Binder design against an Enterobacterales acyl carrier protein

The target is an acyl carrier protein from Enterobacterales, or possibly one domain of it. The binder is a 72-residue minibinder. All structures and outcomes here are model-based predictions, with no experimental test behind them.

Target sequence: MVDKIEARIFELVAPYNGRSWLTFKKPILTGDSSLNHTMKMDEQEAMDLLDEIFTEFHLEHDALDFSTYFPGSKTQSKPLTINMLIESAKAGRWLY

Starting binder sequence: SQLEKEIARLEKKIKTTEKKAKDLLEEMKAEGNPSDLDRSHFGWLIMTLQILRRILKEKKEELEELKKKANQ

Here is the predicted structure of the unmutated complex.
């Protein structure tokens, strides 16, 4: 049985998959896929997607520290995975 | 030019984001007791604008450098 929250989050993420894959195949997304490392989303795309998810699932936007995942400069960033989004949506609050 | 198209898209996105933030602020003022979700969303829109304005400045500087090279 497919988890409805999980399915919805994959639906919201899907339009951003393949933006870095232009000639061959879209990567297959799993819960371990990350917005910033696997999908290599830019800041504009990430801000839009996170706004959509947080708005739909009634999560407080300021609980997520954006610069942790998208620092804007040459620093290491923590992966922002699809599982983190799913678990936070299920919890009704940002968990990480 | 691709860069000029990117700048135009970014300027439009800034305008729409500014309107979204203004509309949310007016709703919060009209309610008198805005929710934590509304306050948090407003802060996100303000942060979004800060990031978009930084990116726009960087792209305009890049365009200006290209124009200088074309004139030399």
């Amino acid at each position: 049985m497919v988890d409805k929250i999980e399915a919805r989050i994959f639906e919201l993420v899907a339009p951003y998959n393949g933006r870095s894959w232009l000639t061959f195949k879209k990567p297959i997304l799993t819960g371990d896929s990350s917005l910033n490392h696997t999908m290599k989303m830019d800041e504009q795309e990430a801000m839009d997607l996170l706004d959509e998810i947080f708005t739909e699932f009634h999560l407080e936007h300021d609980a997520l520290d954006f610069s942790t995942y998208f620092p804007g400069s040459k620093t290491q960033s923590k992966p922002l995975t699809i599982n983190m989004l799913i678990e936070s949506a299920k919890a009704g609050r940002w968990l990480y | 030019s691709q860069l000029e198209k990117e700048i135009a898209r970014l300027e439009k996105k800034i305008k729409t984001t500014e309107k979204k933030a203004k509309d949310l602020l007016e709703e919060m003022k009209a309610e008198g007791n805005p929710s934590d979700l509304d306050r948090s969303h407003f802060g996100w829109l303000i942060m979004t604008l800060q990031i978009l304005r930084r990116i726009l400045k960087e792209k305009k500087e890049e365009l200006e450098e290209l124009k200088k090279k074309a004139n030399q």

The site is an acidic patch of the target with some hydrophobic side chains mixed in. It runs from a helix bearing Glu43, Met47, Asp48 and Asp51, through a loop at His58 to Glu60, and on to His61, Asp62 and Phe66. The binder lays its second helix across this patch, and its first helix contributes Lys13 and Lys20. The starting binder is the initial working design.

Round 1. For the binder carrying H41E, the predicted association with the target is strongly disfavored relative to the working design. Binder His41 hydrogen-bonds to target Asp51 and rests against target His61. Glutamate keeps the His61 contact but puts a negative charge beside Asp51, and binder Trp44 also loses touch with that aspartate. Trading a hydrogen bond for repulsion probably explains the drop, and the edit is discarded.

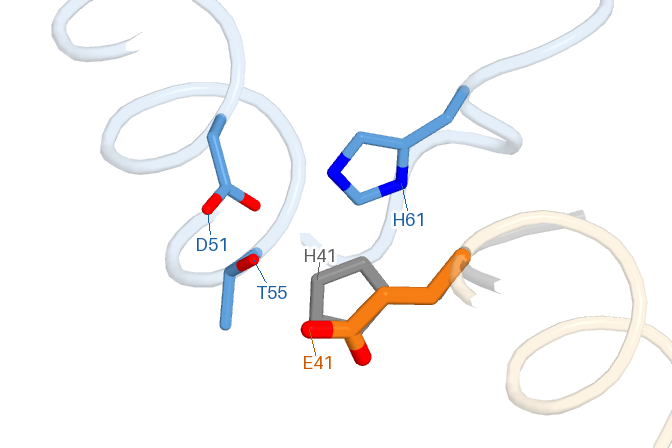
H41E near target Asp51, Thr55 and His61, with the old side chain in gray, the new one in orange and target residues in blue. These views use one predicted model apiece and draw its polar contacts as dashes; the text follows the consensus of the predictions, so the two can differ.

Round 2. L37A/W44F is likely detrimental to binding, by prediction, relative to the working design. Binder Leu37 covers the target loop at His58, Leu59 and Glu60, whereas alanine makes no lasting contact. At binder position 44, phenylalanine retains target Met47, Asp51 and His61 but falls short of Leu50, Leu64 and Phe66, which tryptophan reaches. Both edits shrink the packed surface, so neither can be singled out. The working design stays.

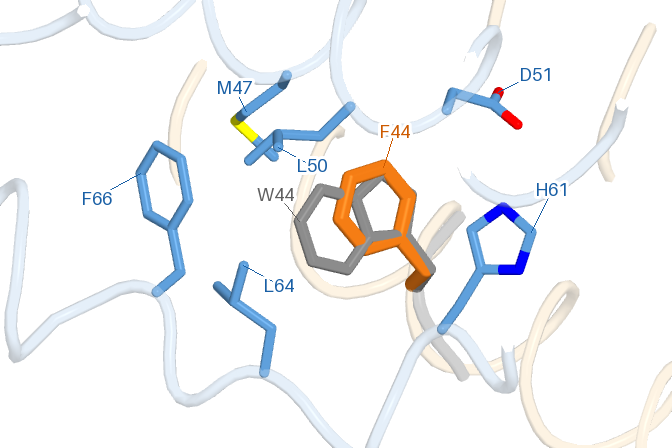
W44F among target Met47, Leu50, Asp51, His61, Leu64 and Phe66.

Round 3. For the S40N/H41Y variant, the predicted affinity declines sharply. Binder Ser40 hydrogen-bonds to the backbone of target His61 and Asp62 and to the Asp62 side chain. Asparagine exchanges that network for a bond to target Glu60. Binder Tyr41 still bonds to target Asp51, but binder Lys20 loses its salt bridge there. The larger side chains may fit poorly in this close-set region, and both are dropped.

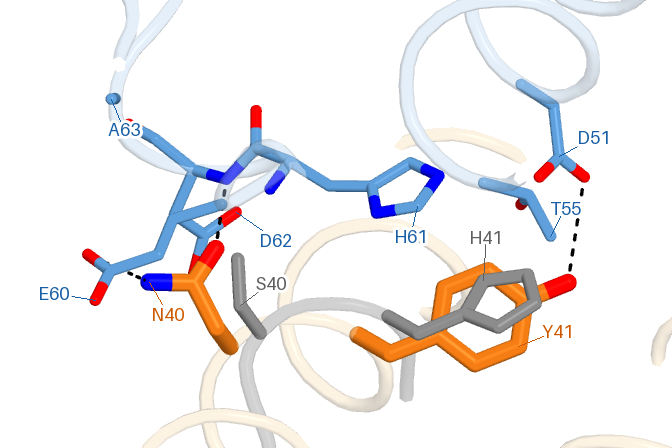
S40N/H41Y beside target Asp51, Glu60, His61 and Asp62.

Round 4. With L37M/S40Y, the modelled association is heavily disfavored against the working design. Binder Met37 touches the same loop residues as leucine. Binder Tyr40 lies against target Glu60 and Asp62 but makes none of the serine's hydrogen bonds. That loss, shared with round 3, is the more plausible cause, although it is not isolated. Neither edit is kept.

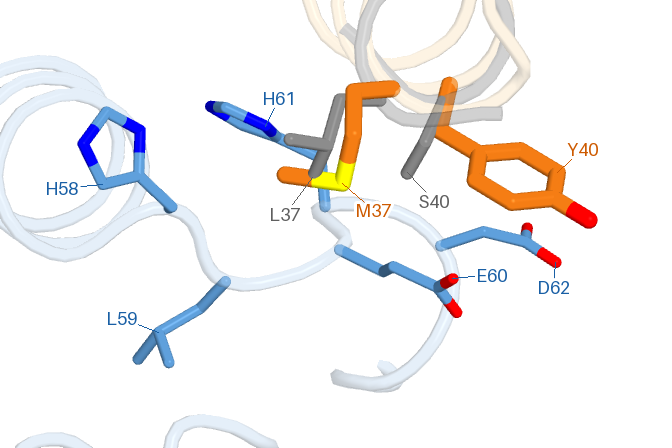
L37M/S40Y along the target stretch from His58 to Asp62.

Round 5. H41L/W44F is expected to be detrimental to binding. Binder Leu41 stays against target His61 but cannot hydrogen-bond to target Asp51. Binder Phe44 again misses target Leu50, Leu64 and Phe66. A polar contact and some hydrophobic packing go together, leaving their shares of the cost unclear, and the pair is set aside.

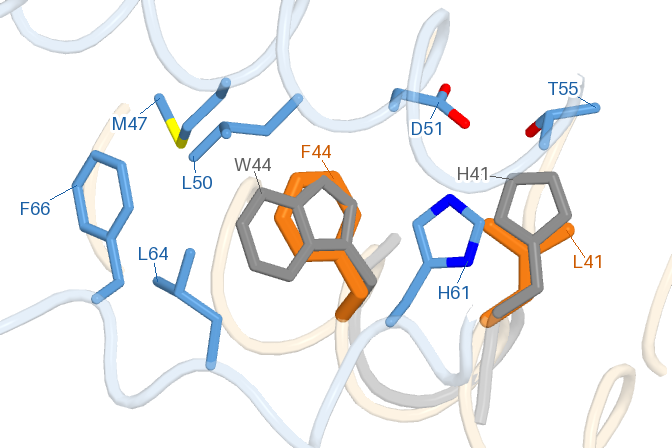
H41L/W44F with target Met47, Leu50, Asp51, His61, Leu64 and Phe66.

Round 6. For L37A/W44L, the computed affinity falls steeply. No reliable bound arrangement emerges, so the new contacts cannot be read. The variant differs from round 2 only in having leucine instead of phenylalanine at binder position 44. This suggests that an aromatic ring there helps seat the binder, at least when Leu37 is absent. The working design is unchanged.

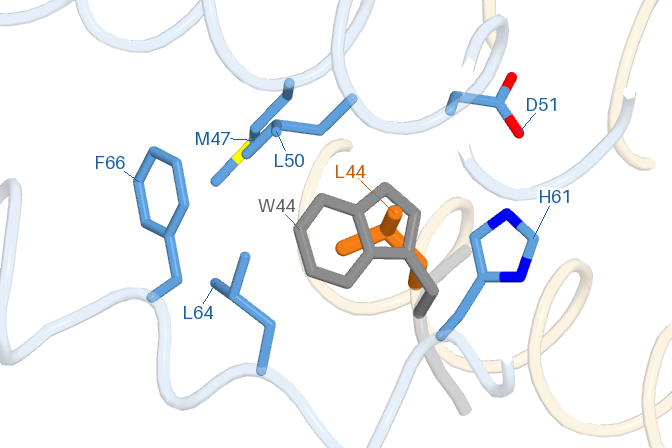
W44L with target Met47, Leu50, Asp51, His61, Leu64 and Phe66.

Round 7. For the binder carrying K13N/K67R, the predicted association is favored over the working design. On the binder's first helix, Lys13 forms a salt bridge with target Asp48. Asparagine replaces it with hydrogen bonds to target Asp48 and Gln44, and also nestles against Gln44. Binder position 67 has no stable target contact with either side chain. The amide's new bonds are the visible explanation, though an indirect effect of Arg67 remains possible. Both edits enter the working design.

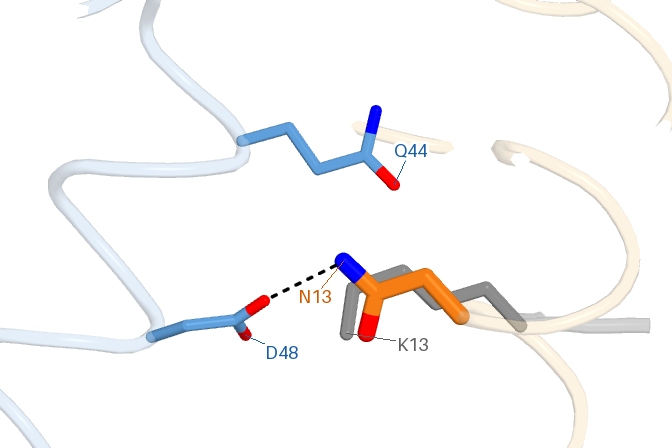
K13N next to target Gln44 and Asp48.

Round 8. R54H is predicted to be neutral for binding. The salt bridge from binder Arg54 to target Glu43 disappears, histidine finds no lasting partner, and binder Ile51 also loses contact with Glu43. This bridge at the end of the patch appears to contribute little, perhaps because it is exposed to water. The working design retains Arg54.

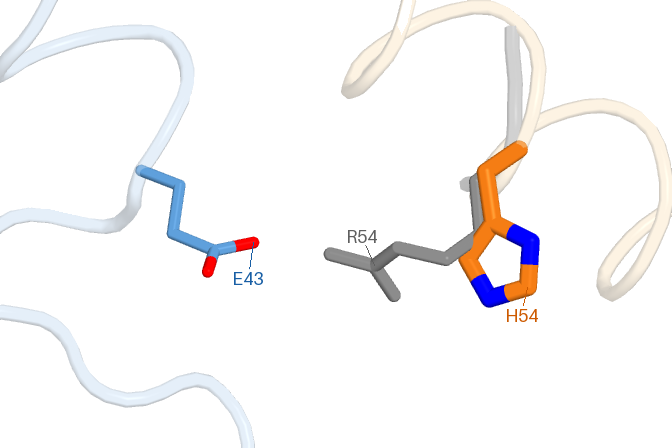
R54H near target Glu43.

Round 9. For the K20F variant, the modelled affinity declines markedly. Binder Lys20 pairs with target Asp51, while phenylalanine makes no persistent target contact. The cost could come from the missing salt bridge, from a bulky nonpolar ring with nothing to pack against, or from both. Lys20 stays.

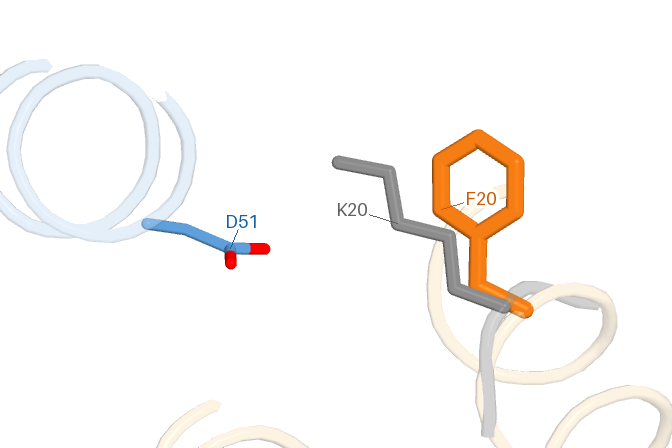
K20F near target Asp51.

Round 10. With W44Y/T48Y, the computed association is on par with the working design. Binder Tyr44 hydrogen-bonds to the backbone of target Met47 but gives up target Leu50, Leu64 and Phe66. Where binder Thr48 touches only target Met47, tyrosine also packs against and bonds to target Asp48 and Gln44, the latter through its backbone. Binder Asn13 meanwhile loses its bond to Asp48. Gains and losses seem to cancel, and the edits are not adopted.

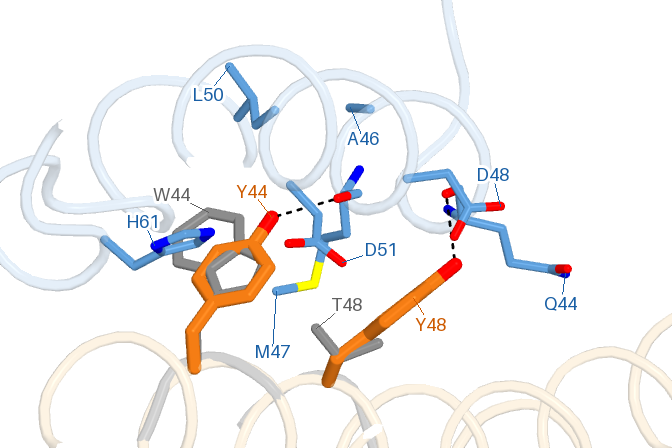
W44Y/T48Y with target Gln44, Met47, Asp48, Leu50, Asp51 and His61.

Round 11. W44F/R67E is likely neutral for binding, according to the prediction. Binder Phe44 shows the same reduced footprint as before, and binder position 67 remains off the interface. Unless Glu67 compensates indirectly, the smaller ring is tolerated, which points toward L37A and H41L as the costlier edits in rounds 2 and 5. The working design keeps Trp44 and Arg67.

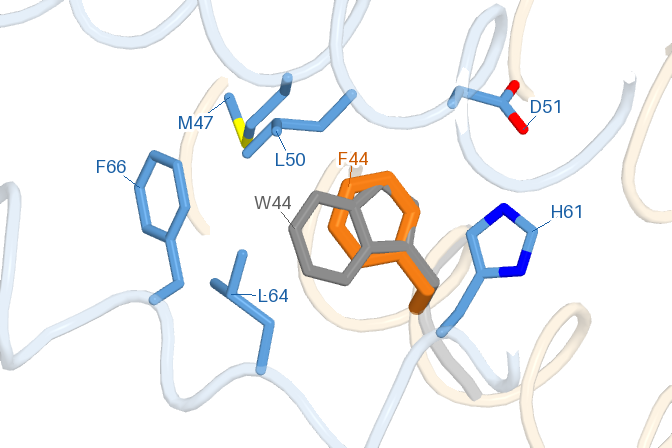
W44F surrounded by target Met47, Leu50, Asp51, His61, Leu64 and Phe66.

Round 12. For the H41R variant, the predicted affinity improves. Binder Arg41 turns the histidine's hydrogen bond with target Asp51 into a salt bridge, adds a hydrogen bond to target Thr55, and still lies against target His61. Binder Ser40 packs less on target Asp62, and binder Ile51 leaves target Glu43. Set beside the glutamate of round 1, the result suggests that this spot suits a long, positively charged hydrogen-bond donor. H41R is carried forward.

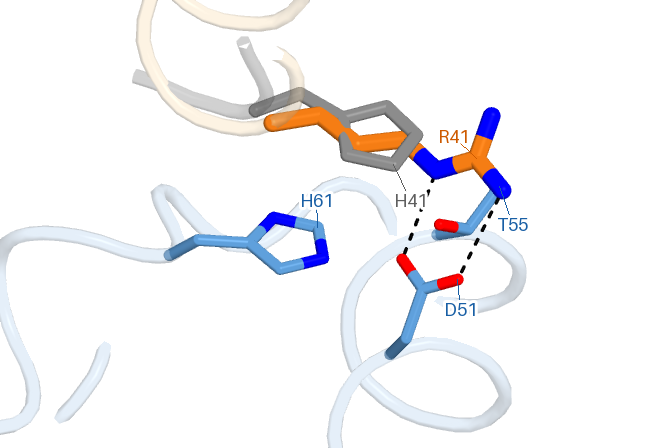
H41R beside target Asp51, Thr55 and His61.

Round 13. For the binder carrying L37E/T48N, the expected association is strongly disfavored. Binder Glu37 hydrogen-bonds to target His58 but no longer covers target Leu59 and Glu60. Binder Asn48 touches target Met47 much as threonine does. Elsewhere, binder Arg41 loses its bond to target Thr55, and binder Trp44 loses one that it makes to the target Met47 backbone in the working design. Added negative charge near an acidic loop may be responsible, but T48N could contribute. Both edits are discarded.

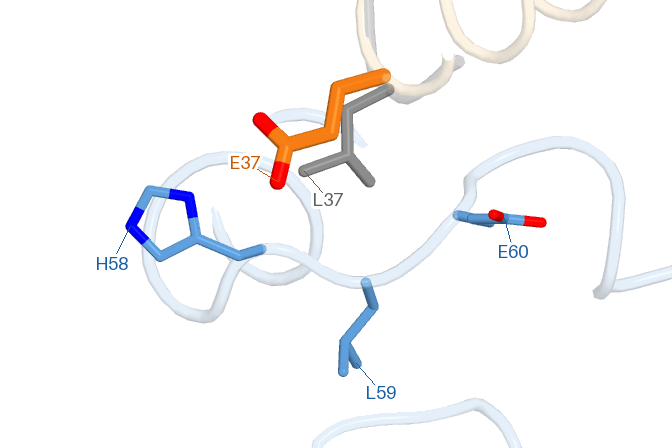
L37E at target His58, Leu59 and Glu60.

Round 14. I51L/L52K is predicted to be beneficial for binding. Binder position 51 shifts its packing from target Met47 and Phe66 to target Glu43 and Gln44, while the binder's own Met47 comes to rest on target Met47. Binder Lys52 keeps the leucine's contact with Gln44 and adds a salt bridge to target Asp48, although binder Asn13 lets go of Gln44. The added charge pair and the repacking may each help. Both edits join the working design.

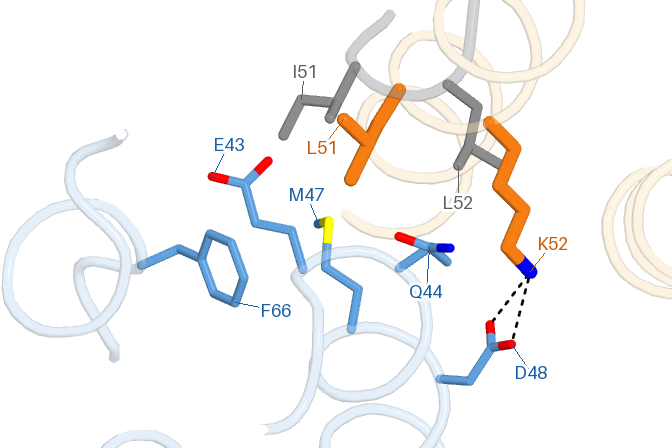
I51L/L52K with target Glu43, Gln44, Met47, Asp48 and Phe66.

Round 15. For the R41T/L45N variant, the computed affinity drops sharply. Binder Thr41 retains only target His61, losing the salt bridge to target Asp51 and the bond to target Thr55. Binder Asn45 hydrogen-bonds to Asp51, which Leu45 merely grazes. That neutral bond appears to be a poor substitute for the arginine, though removing the leucine may carry its own cost. The pair is not kept.

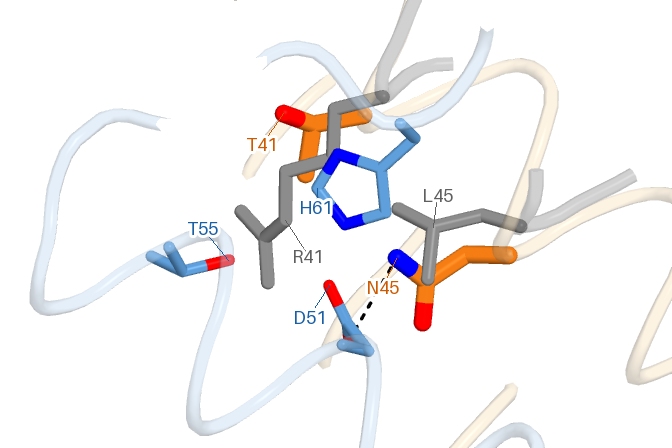
R41T/L45N near target Asp51, Thr55 and His61.

Round 16. With K20V/K52R, the predicted association is about level with the working design. Binder Val20 gives up the salt bridge to target Asp51. Binder Arg52 keeps the bridge to target Asp48 and adds a hydrogen bond to target Gln44, while binder Asn13 loses its bond to Asp48. The Lys20 bridge is thus dispensable here, unlike what round 9 might imply. Arg41 may now satisfy Asp51, Arg52 may compensate, or phenylalanine's bulk may have been the earlier problem. Both lysines stay.

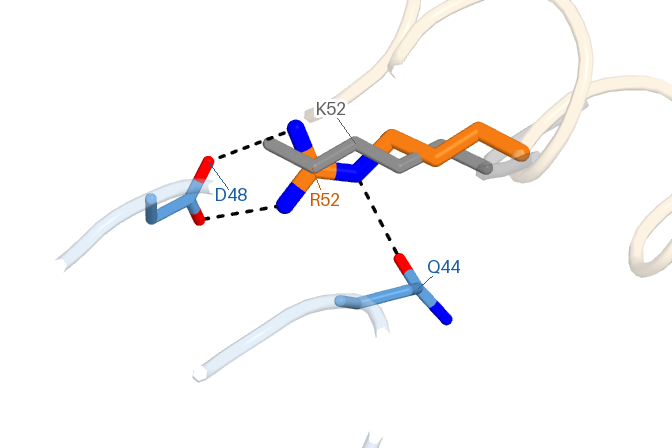
K52R next to target Gln44 and Asp48.

Round 17. L37Q is expected to be neutral for binding. Binder Gln37 packs only on target His58, giving up the leucine's wider cover, but hydrogen-bonds to the backbone of target His58 and Leu59. Those bonds seem to offset the lost packing. Glutamine has the shape of round 13's glutamate without its charge, which supports an electrostatic reading of that result. Leu37 is retained.

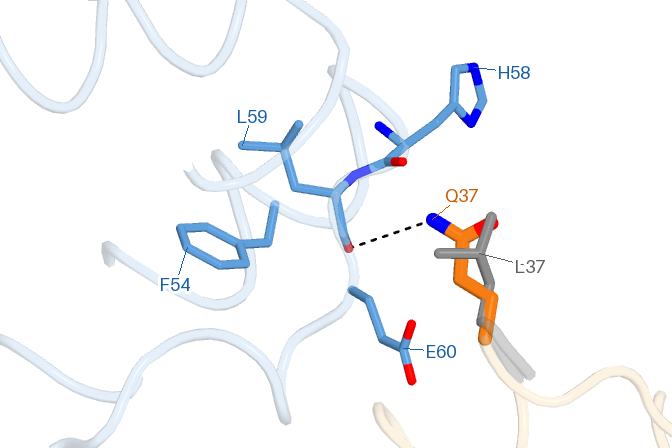
L37Q with target Phe54, His58, Leu59 and Glu60.

The best design is the one reached in round 14, carrying K13N/H41R/I51L/L52K/K67R. It is predicted to bind far better than the starting binder, with a confidently modelled interface.

Final binder sequence: SQLEKEIARLEKNIKTTEKKAKDLLEEMKAEGNPSDLDRSRFGWLIMTLQLKRRILKEKKEELEELRKKANQ

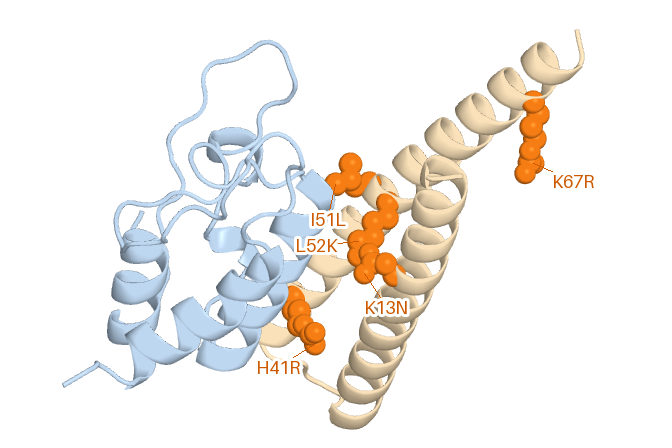
The whole final complex, with the target in pale blue, the binder in pale orange and the side chains that differ from the start as orange spheres.

The predictions favor a binder that meets this target's aspartates with positive charge around an aromatic center. The clearest preference is arginine at binder position 41, engaging target Asp51 and Thr55. Lysine or arginine at binder position 52 suits target Asp48, with binder Asn13 and Leu51 as neighbors, though these arrive in paired edits. Binder position 44 favors an aromatic ring against target Met47 and His61: tryptophan reaches farthest, while phenylalanine and tyrosine appear tolerable. At the target's loop, the predictions favor a small serine at binder position 40 for its hydrogen bonds, and leucine or glutamine at 37. Binder Arg54 is replaceable, and Lys20 is in at least one setting.

The predictions argue against glutamate at binder position 41 and phenylalanine at 20. On the less direct evidence of paired edits, they also disfavor alanine or glutamate at 37, larger side chains at 40, leucine at 44, and side chains at 41 that cannot bond to target Asp51.